Q: The site on this DUF3168 domain-containing protein from Bacillales mixes exposed hydrocarbon with charged side chains, many of them glutamates. How does an 80-residue minibinder cover the greasy parts without leaving a charge buried and unpaired?

The target is MNFEEALTAELSSLPGLADKVYPLNAPEGTPAPYIIYVSSEGLQDKSLKGYHSSKEVPCEINIFTDSYAGLKDLTQQVITKLVSFQSRNIGHSGPFIQNFTYEKPVELYENQVSLYRCLIEGIFKF

The starting binder is QMSPEELSELAIELFARSGESSSLAFFEFFSQIVRAFRTGEASSPEAREVAEALRGMSDEERSEFVRLMIRARRSMARRQ

In silico complex, binder last:
Amino acid sequence: MNFEEALTAELSSLPGLADKVYPLNAPEGTPAPYIIYVSSEGLQDKSLKGYHSSKEVPCEINIFTDSYAGLKDLTQQVITKLVSFQSRNIGHSGPFIQNFTYEKPVELYENQVSLYRCLIEGIFKF
Amino acid sequence: QMSPEELSELAIELFARSGESSSLAFFEFFSQIVRAFRTGEASSPEAREVAEALRGMSDEERSEFVRLMIRARRSMARRQ
């Protein structure tokens, strides 16, 4: 499986996140909690056989919850999970992650959807 | 030929022209660009314009564009 498929599978294994992890956007009205993300893998040319091996993949992961306490708890679980990727294959036969680094998470309240949100900017090396 | 830096600046300017200012709205625009690149179908002419410019870039340049867009969104979210 590719990087994004593997990321989705790994994050979906967290409590409350089964079928709640979406690339790009979630369906309108999706009940919290959920995750939406974007990565540079989404802009790779998939029409060619033998994708170029990406050395660094920037990714943005957005966590949405209906309470601040829930946001803190789920964000910690997501970060712990992402850090656990280091030095292993992720998902089912997905890429081997050499390293993961991230910037300090940014927490805010999203009035448009009436949810708490945490934004994680990270880079995966594989 | 635009650099990833020039294209990210254009994308930010196009978003600003819409009158939207929220971090979430910017993420939605960014997602529209990615979807337009992947599928060829764009929800807006602005997203199509940026997606077409990305097609002329290398995978490394596209990755840099993504990094710059994420950094812009993170900065916007911190001000919100």
């Amino acid at each position: 499986m590719n990087f994004e498929e593997a990321l989705t599978a790994e994050l979906s294994s967290l409590p409350g996140l089964a079928d709640k992890v979406y690339p790009l956007n979630a369906p309108e009205g999706t009940p919290a909690p959920y995750i939406i993300y974007v990565s540079s893998e989404g802009l790779q040319d998939k029409s060619l056989k033998g994708y170029h091996s990406s050395k660094e993949v920037p990714c943005e992961i957005n966590i949405f919850t209906d309470s601040y306490a829930g946001l803190k708890d789920l964000t910690q679980q997501v970060i712990t999970k992402l850090v656990s990727f280091q030095s292993r294959n992720i998902g089912h036969s997905g890429p081997f992650i050499q390293n993961f680094t991230y910037e300090k998470p940014v927490e805010l309240y999203e009035n448009q959807v009436s949810l708490y949100r945490c934004l994680i900017e990270g880079i995966f090396k594989f | 030929q635009m650099s990833p830096e020039e294209l990210s600046e254009l994308a930010i300017e196009l978003f600003a022209r819409s009158g939207e200012s929220s971090s979430l709205a910017f993420f939605e625009f960014f997602s529209q660009i990615v979807r337009a690149f992947r599928t060829g179908e764009a929800s807006s002419p602005e997203a199509r314009e940026v997606a077409e410019a990305l097609r002329g870039m290398s995978d490394e340049e596209r990755s840099e564009f993504v990094r710059l867009m994420i950094r812009a969104r993170r900065s916007m979210a911190r001000r919100q």

A: It lays its second and fourth helices across the site, offering both nonpolar side chains and arginines. Every structure here is modelled, and every verdict on binding is a prediction from that model, not a measurement. Each mutant of the binder is compared with the template, the best design so far.

Q: Do S31W and D59L together weaken or strengthen predicted binding?

A: They weaken it. In helix 2, S31 hydrogen-bonds to the backbone of target L24; tryptophan touches target L24 and N25 but gives up that bond. In helix 4, L59 rests against target Q44 as aspartate does. Salt bridges from binder R67 and R71 to target E56 and E121 also go. Lost polar pairing may be the cost, but neither mutation is isolated.

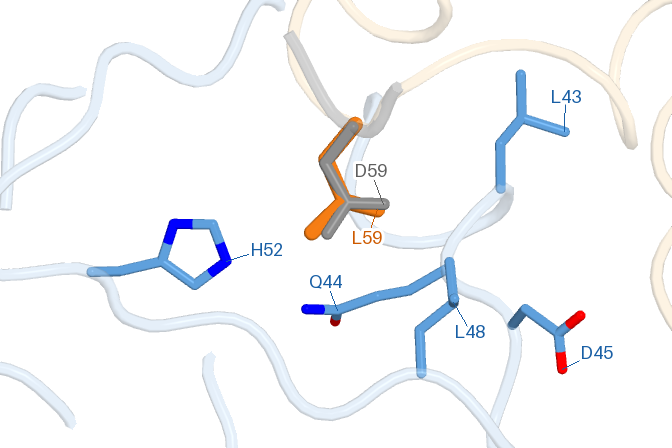
D59L near target L43, Q44 and D45, with the old side chain gray, the new one orange and target residues blue. The close-ups each come from a single predicted structure, whose polar contacts are dashed; the text follows the consensus of the predictions, so the two can differ.

Q: In the model, does F37Y tighten or loosen the complex?

A: Neither. Both rings lie against target L43 from helix 2, and the added hydroxyl finds no partner on the target. The starting design remains the template.

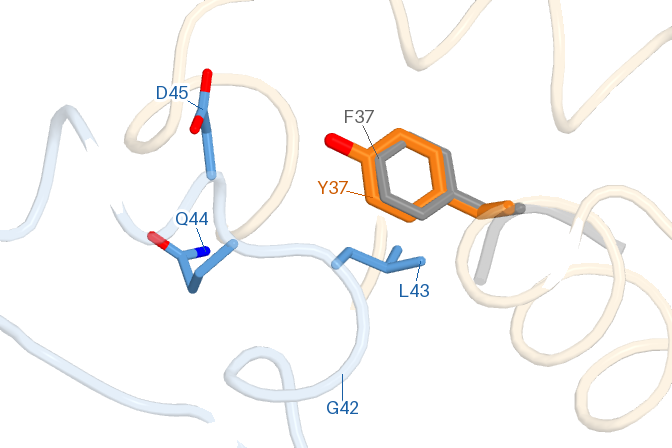
F37Y beside target G42, L43, Q44 and D45.

Q: Is R71K a neutral change for predicted binding?

A: Yes, about neutral. R71, in helix 4, forms salt bridges with target E103 and E121, whereas lysine only grazes E121. Those particular bridges appear dispensable, though lysine does preserve the positive charge.

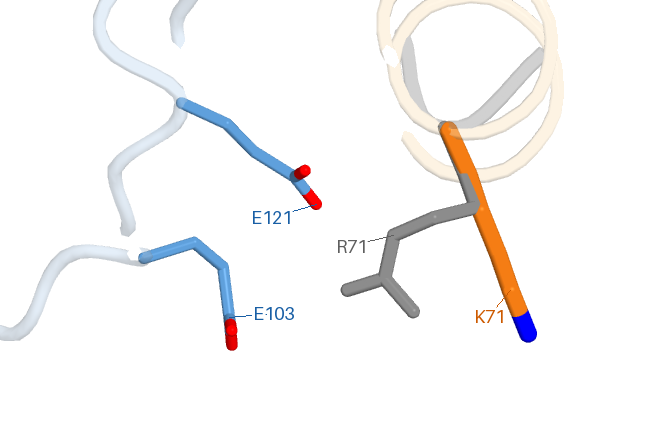
R71K with target E103 and E121.

Q: How does predicted affinity respond to L54V?

A: It holds steady. This helix 3 residue touches target L43 as either leucine or valine, so a smaller nonpolar group seems sufficient.

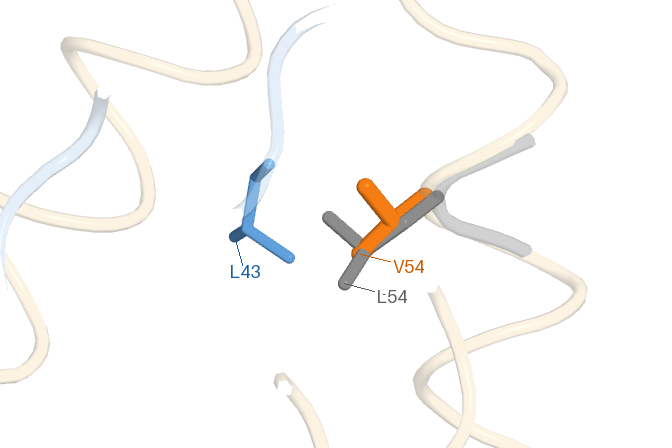
L54V next to target L43.

Q: Does R62M strengthen the binder's modelled hold?

A: No, it gets weaker. Methionine keeps the arginine's contact from helix 4 to target L43, but binder V34 loses target G42 and binder L54 loses target L43. Although binder S63 gains contacts, the fit around L43 may suffer.

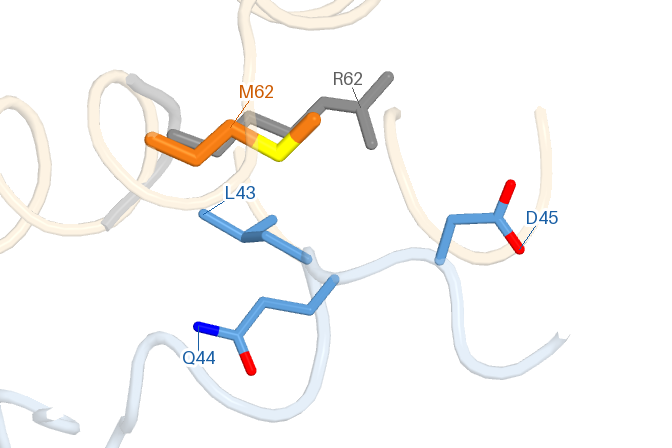
R62M near target L43, Q44 and D45.

Q: Are F27L and E28Q expected to weaken or strengthen binding?

A: They strengthen it greatly, and this mutant becomes the template. Both lie in helix 2. F27 sits against target I36, V38 and E60, which leucine only brushes, and neither E28 nor Q28 holds a lasting contact in this comparison. Binder L24 gains target F64 and V113, and binder S63 hydrogen-bonds to target S40. The helix may settle better, or shedding a negative charge may suit an acidic site; the pair leaves that open.

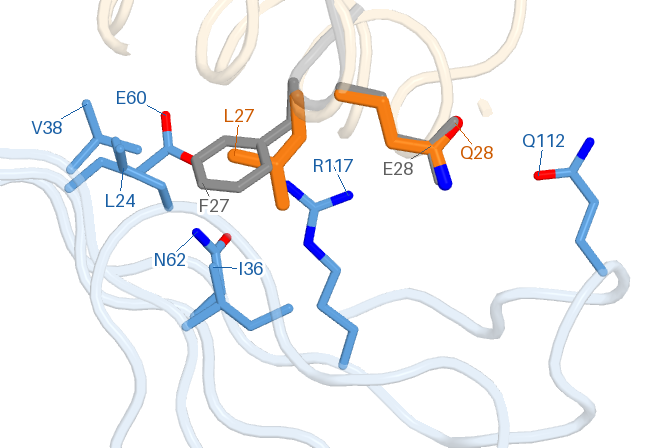
F27L and E28Q with target I36, V38, E60, Q112 and R117.

Q: Do S23A and L24F tighten or loosen the computed complex?

A: They loosen it. In helix 2, alanine lacks the serine hydroxyl, though its backbone still hydrogen-bonds to target R117. Phenylalanine meets the same target residues as leucine: F64, E110, Q112 and V113. With the partners unchanged, the contacts give no clear explanation.

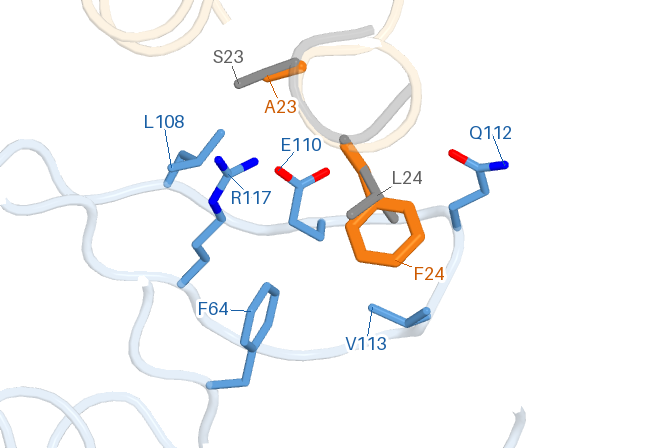
S23A and L24F among target F64, E110, Q112, V113 and R117.

Q: Are R62V and V66Q neutral in the prediction?

A: Yes, roughly. V62 still touches target L43. One turn along helix 4, Q66 keeps target S40 and L43, loses P58 and hydrogen-bonds to the backbone of S39, while binder S63 loses its bond to S40. Gains and losses may cancel. Arginine is evidently not essential at 62, at least alongside Q66.

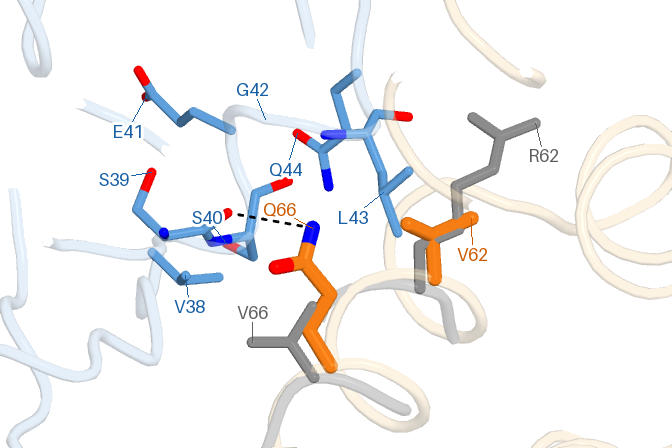
R62V and V66Q near target S39, S40 and L43.

Q: What happens to predicted affinity with L54F and R74M?

A: It falls. F54 still meets target L43, but binder V66 loses that contact, and binder V34 and R38 lose target G42. In helix 4, M74 keeps the arginine's contacts with target V106 and L119 but cannot donate its hydrogen bond to the backbone of K104. Either crowding by the ring or loss of the cationic tip could be responsible.

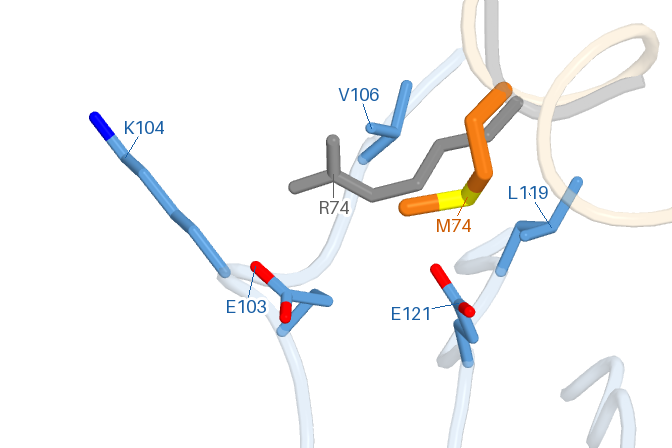
R74M with target K104, V106, L119 and E121.

Q: Does E5S strengthen the modelled hold on the target?

A: Yes, and it joins the template. Position 5 lies in helix 1, away from the interface with either side chain, so contacts do not explain the gain. Removing a negative charge could help indirectly against an acidic target.

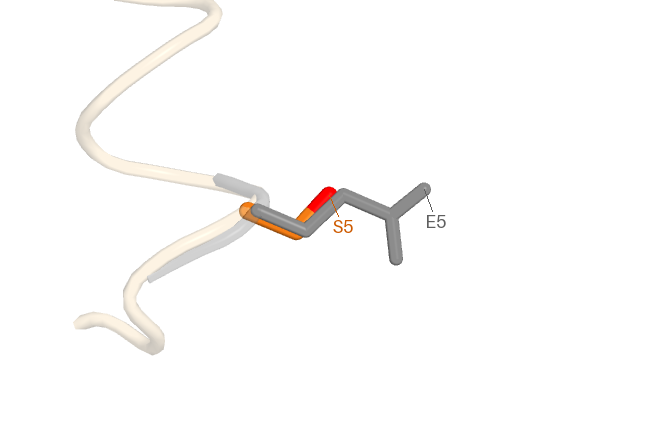
E5S, with no target residue near enough to be drawn.

Q: Do S63R and V66M weaken or strengthen predicted binding?

A: They strengthen it, and both pass into the template. In helix 4, R63 trades the serine's hydrogen bond to target S40 for contact with S40, K55 and P58, despite the like charge of K55. M66 keeps target S40 and L43 and adds S39. Longer, flexible side chains plausibly cover more of this surface, though the credit cannot be divided.

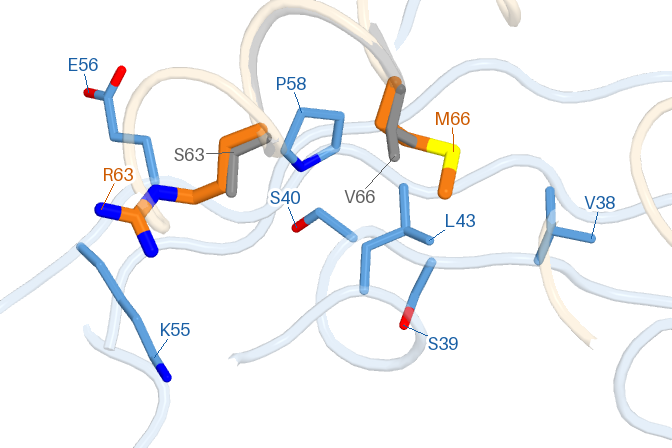
S63R and V66M against target S39, S40, L43, K55 and P58.

Q: On this template, does R71K tighten or loosen the modelled complex?

A: Neither. Lysine retains the salt bridge to target E121 and drops the one to E103. Again either cation seems to serve, and the template keeps arginine.

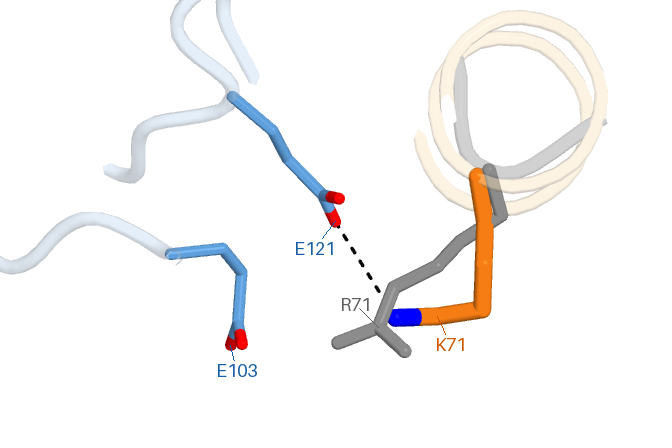
R71K facing target E103 and E121.

Q: Are R67D and A77K neutral as far as predicted binding goes?

A: No, they are strongly detrimental. Both sit in helix 4. D67 still touches target P58, but brings a negative charge to a region flanked by glutamates. A77 fits against target L108, whereas the much longer lysine meets V106 instead. Binder L24 also loses target F64, and binder Q28 loses a hydrogen bond that it makes to target Q112 in this template. Charge reversal, added bulk or both may disturb the fit.

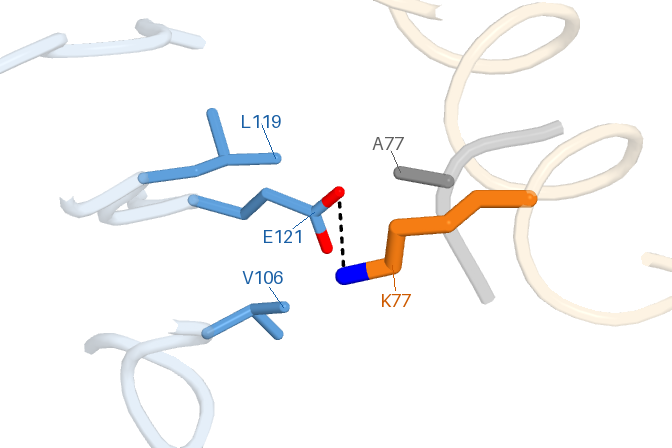
A77K near target V106, L119 and E121, with the old binder laid onto the new pose.

Q: Describe the change in predicted affinity from L27F and I70L.

A: It falls sharply. F27 makes fuller contact than leucine with target I36, V38, E60 and N62. In helix 4, L70 has the same target neighbours as isoleucine: P58, C59, E60 and E121. Binder Q28 loses its bond to target Q112, and binder R71 its bridge to E121, hinting at a shifted interface.

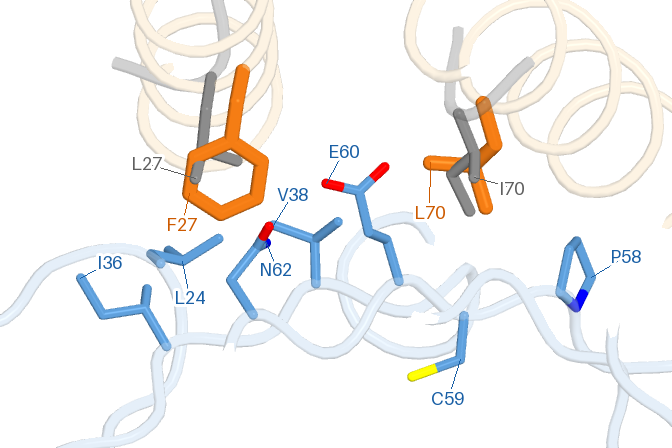
L27F and I70L over target I36, V38, P58, C59 and E60.

Q: Does L27F alone strengthen the predicted hold?

A: No, it stays roughly where it was. The ring regains target I36, V38 and E60 without evident benefit. That points to I70L, alone or in combination, for the previous loss, perhaps because branching matters there. It also suggests that E28Q contributes to the earlier large gain, although the template has since changed.

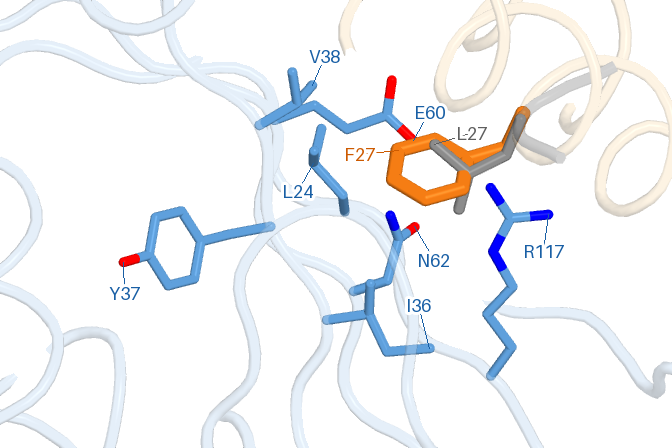
L27F beside target I36, V38 and E60.

Q: Is L27E predicted to weaken or strengthen binding?

A: It weakens it greatly. Glutamate forms a salt bridge with target R117, but sits close to the like charge of target E60. Binder S23 loses its hydrogen bond to R117, and binder L24 loses target F64 and E110. The new bridge probably cannot repay the cost of placing an acid where leucine and phenylalanine both fit.

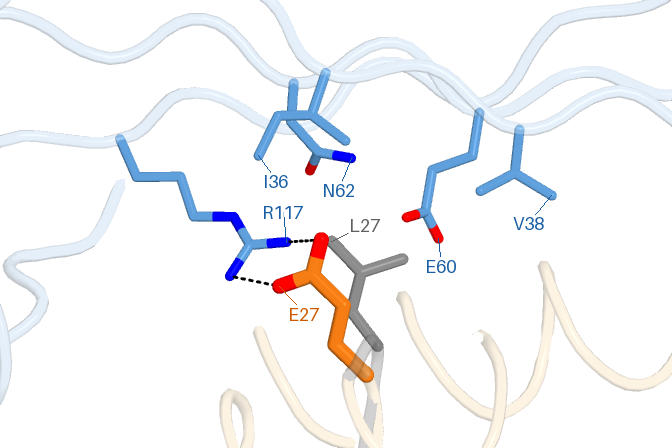
L27E among target I36, V38, E60, N62 and R117.

Q: In the model, do V34W and I70F tighten or loosen the complex?

A: They loosen it. W34, in helix 2, keeps the valine's contacts with target L24, G42 and L43, and F70 keeps the isoleucine's. Both also reach target V38. However, binder S31 and Q28 lose their hydrogen bonds to the target's L24 backbone and Q112. The larger rings may displace helix 2, with neither singled out.

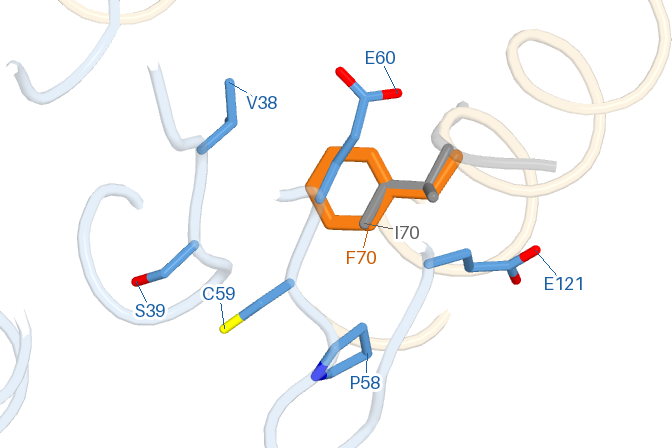
I70F over target V38, P58, C59, E60 and E121.

Q: Are L27F and R74K neutral for predicted binding?

A: Yes, about neutral. F27 again lies against target I36, V38 and E60. K74 gives up target V106 and the backbone bond to K104, but keeps L119 and forms a salt bridge with E121. Set beside the mutant carrying methionine, this suggests a preference for positive charge at 74, though neither change is made alone.

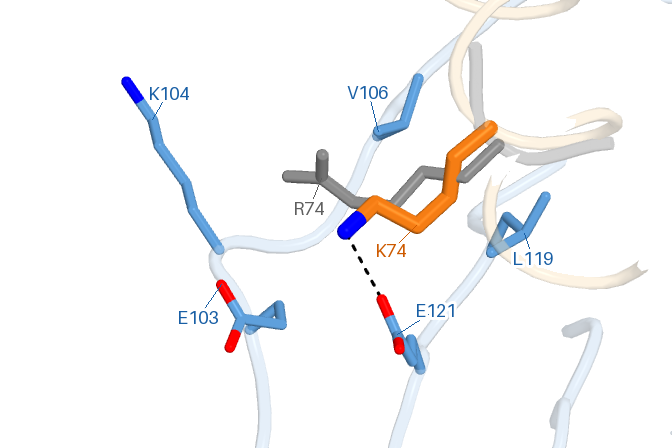
R74K with target K104, V106, L119 and E121.

Q: Which design comes out best overall?

A: The template carrying E5S, F27L, E28Q, S63R and V66M. It is predicted to bind far better than the start, with a confidently modelled interface.

Its sequence is QMSPSELSELAIELFARSGESSSLAFLQFFSQIVRAFRTGEASSPEAREVAEALRGMSDEERREFMRLMIRARRSMARRQ

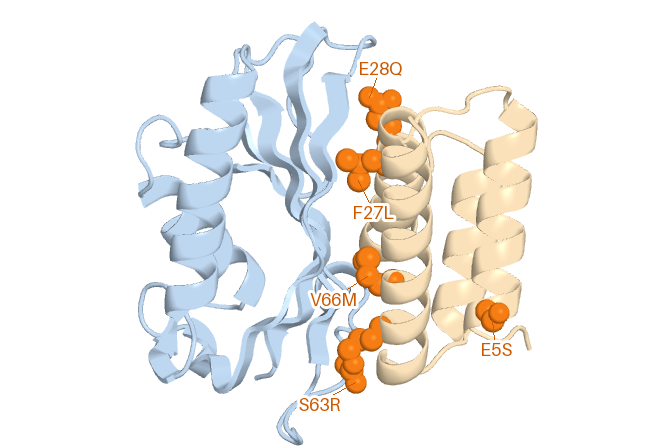
The final complex, with the target pale blue, the binder pale orange and side chains that differ from the start as orange spheres.

Q: What does this target want from a binder?

A: The predictions favor nonpolar contact bordered by well-placed polar groups. Binder V34, F37, L54, R62, F65 and M66 gather around target L43, with room for tyrosine at 37 or valine at 54. Long side chains suit 63 and 66 as a pair. Isoleucine is favored at 70, over target P58 to E60, since both mutants replacing it fare worse.

Along helix 2, the models favor leucine or phenylalanine at 27, binder L24 against target F64 and V113, and hydrogen bonds from binder S23, Q28 and S31. Along helix 4, cations at 71, 73 and 74 face target E103, E60 and E121, with lysine tolerated at 71 and 74, while small A77 meets target L108. Uncharged residues at 5 and probably 28 are preferred to glutamate.

The clearest thing to avoid is an acid at 27. Paired mutations also caution against an acid at 67, lysine at 77, methionine at 74, and large rings at 24, 31, 34, 54 and 70. In these predictions, an extra contact is worth little when it unsettles the rest of the interface.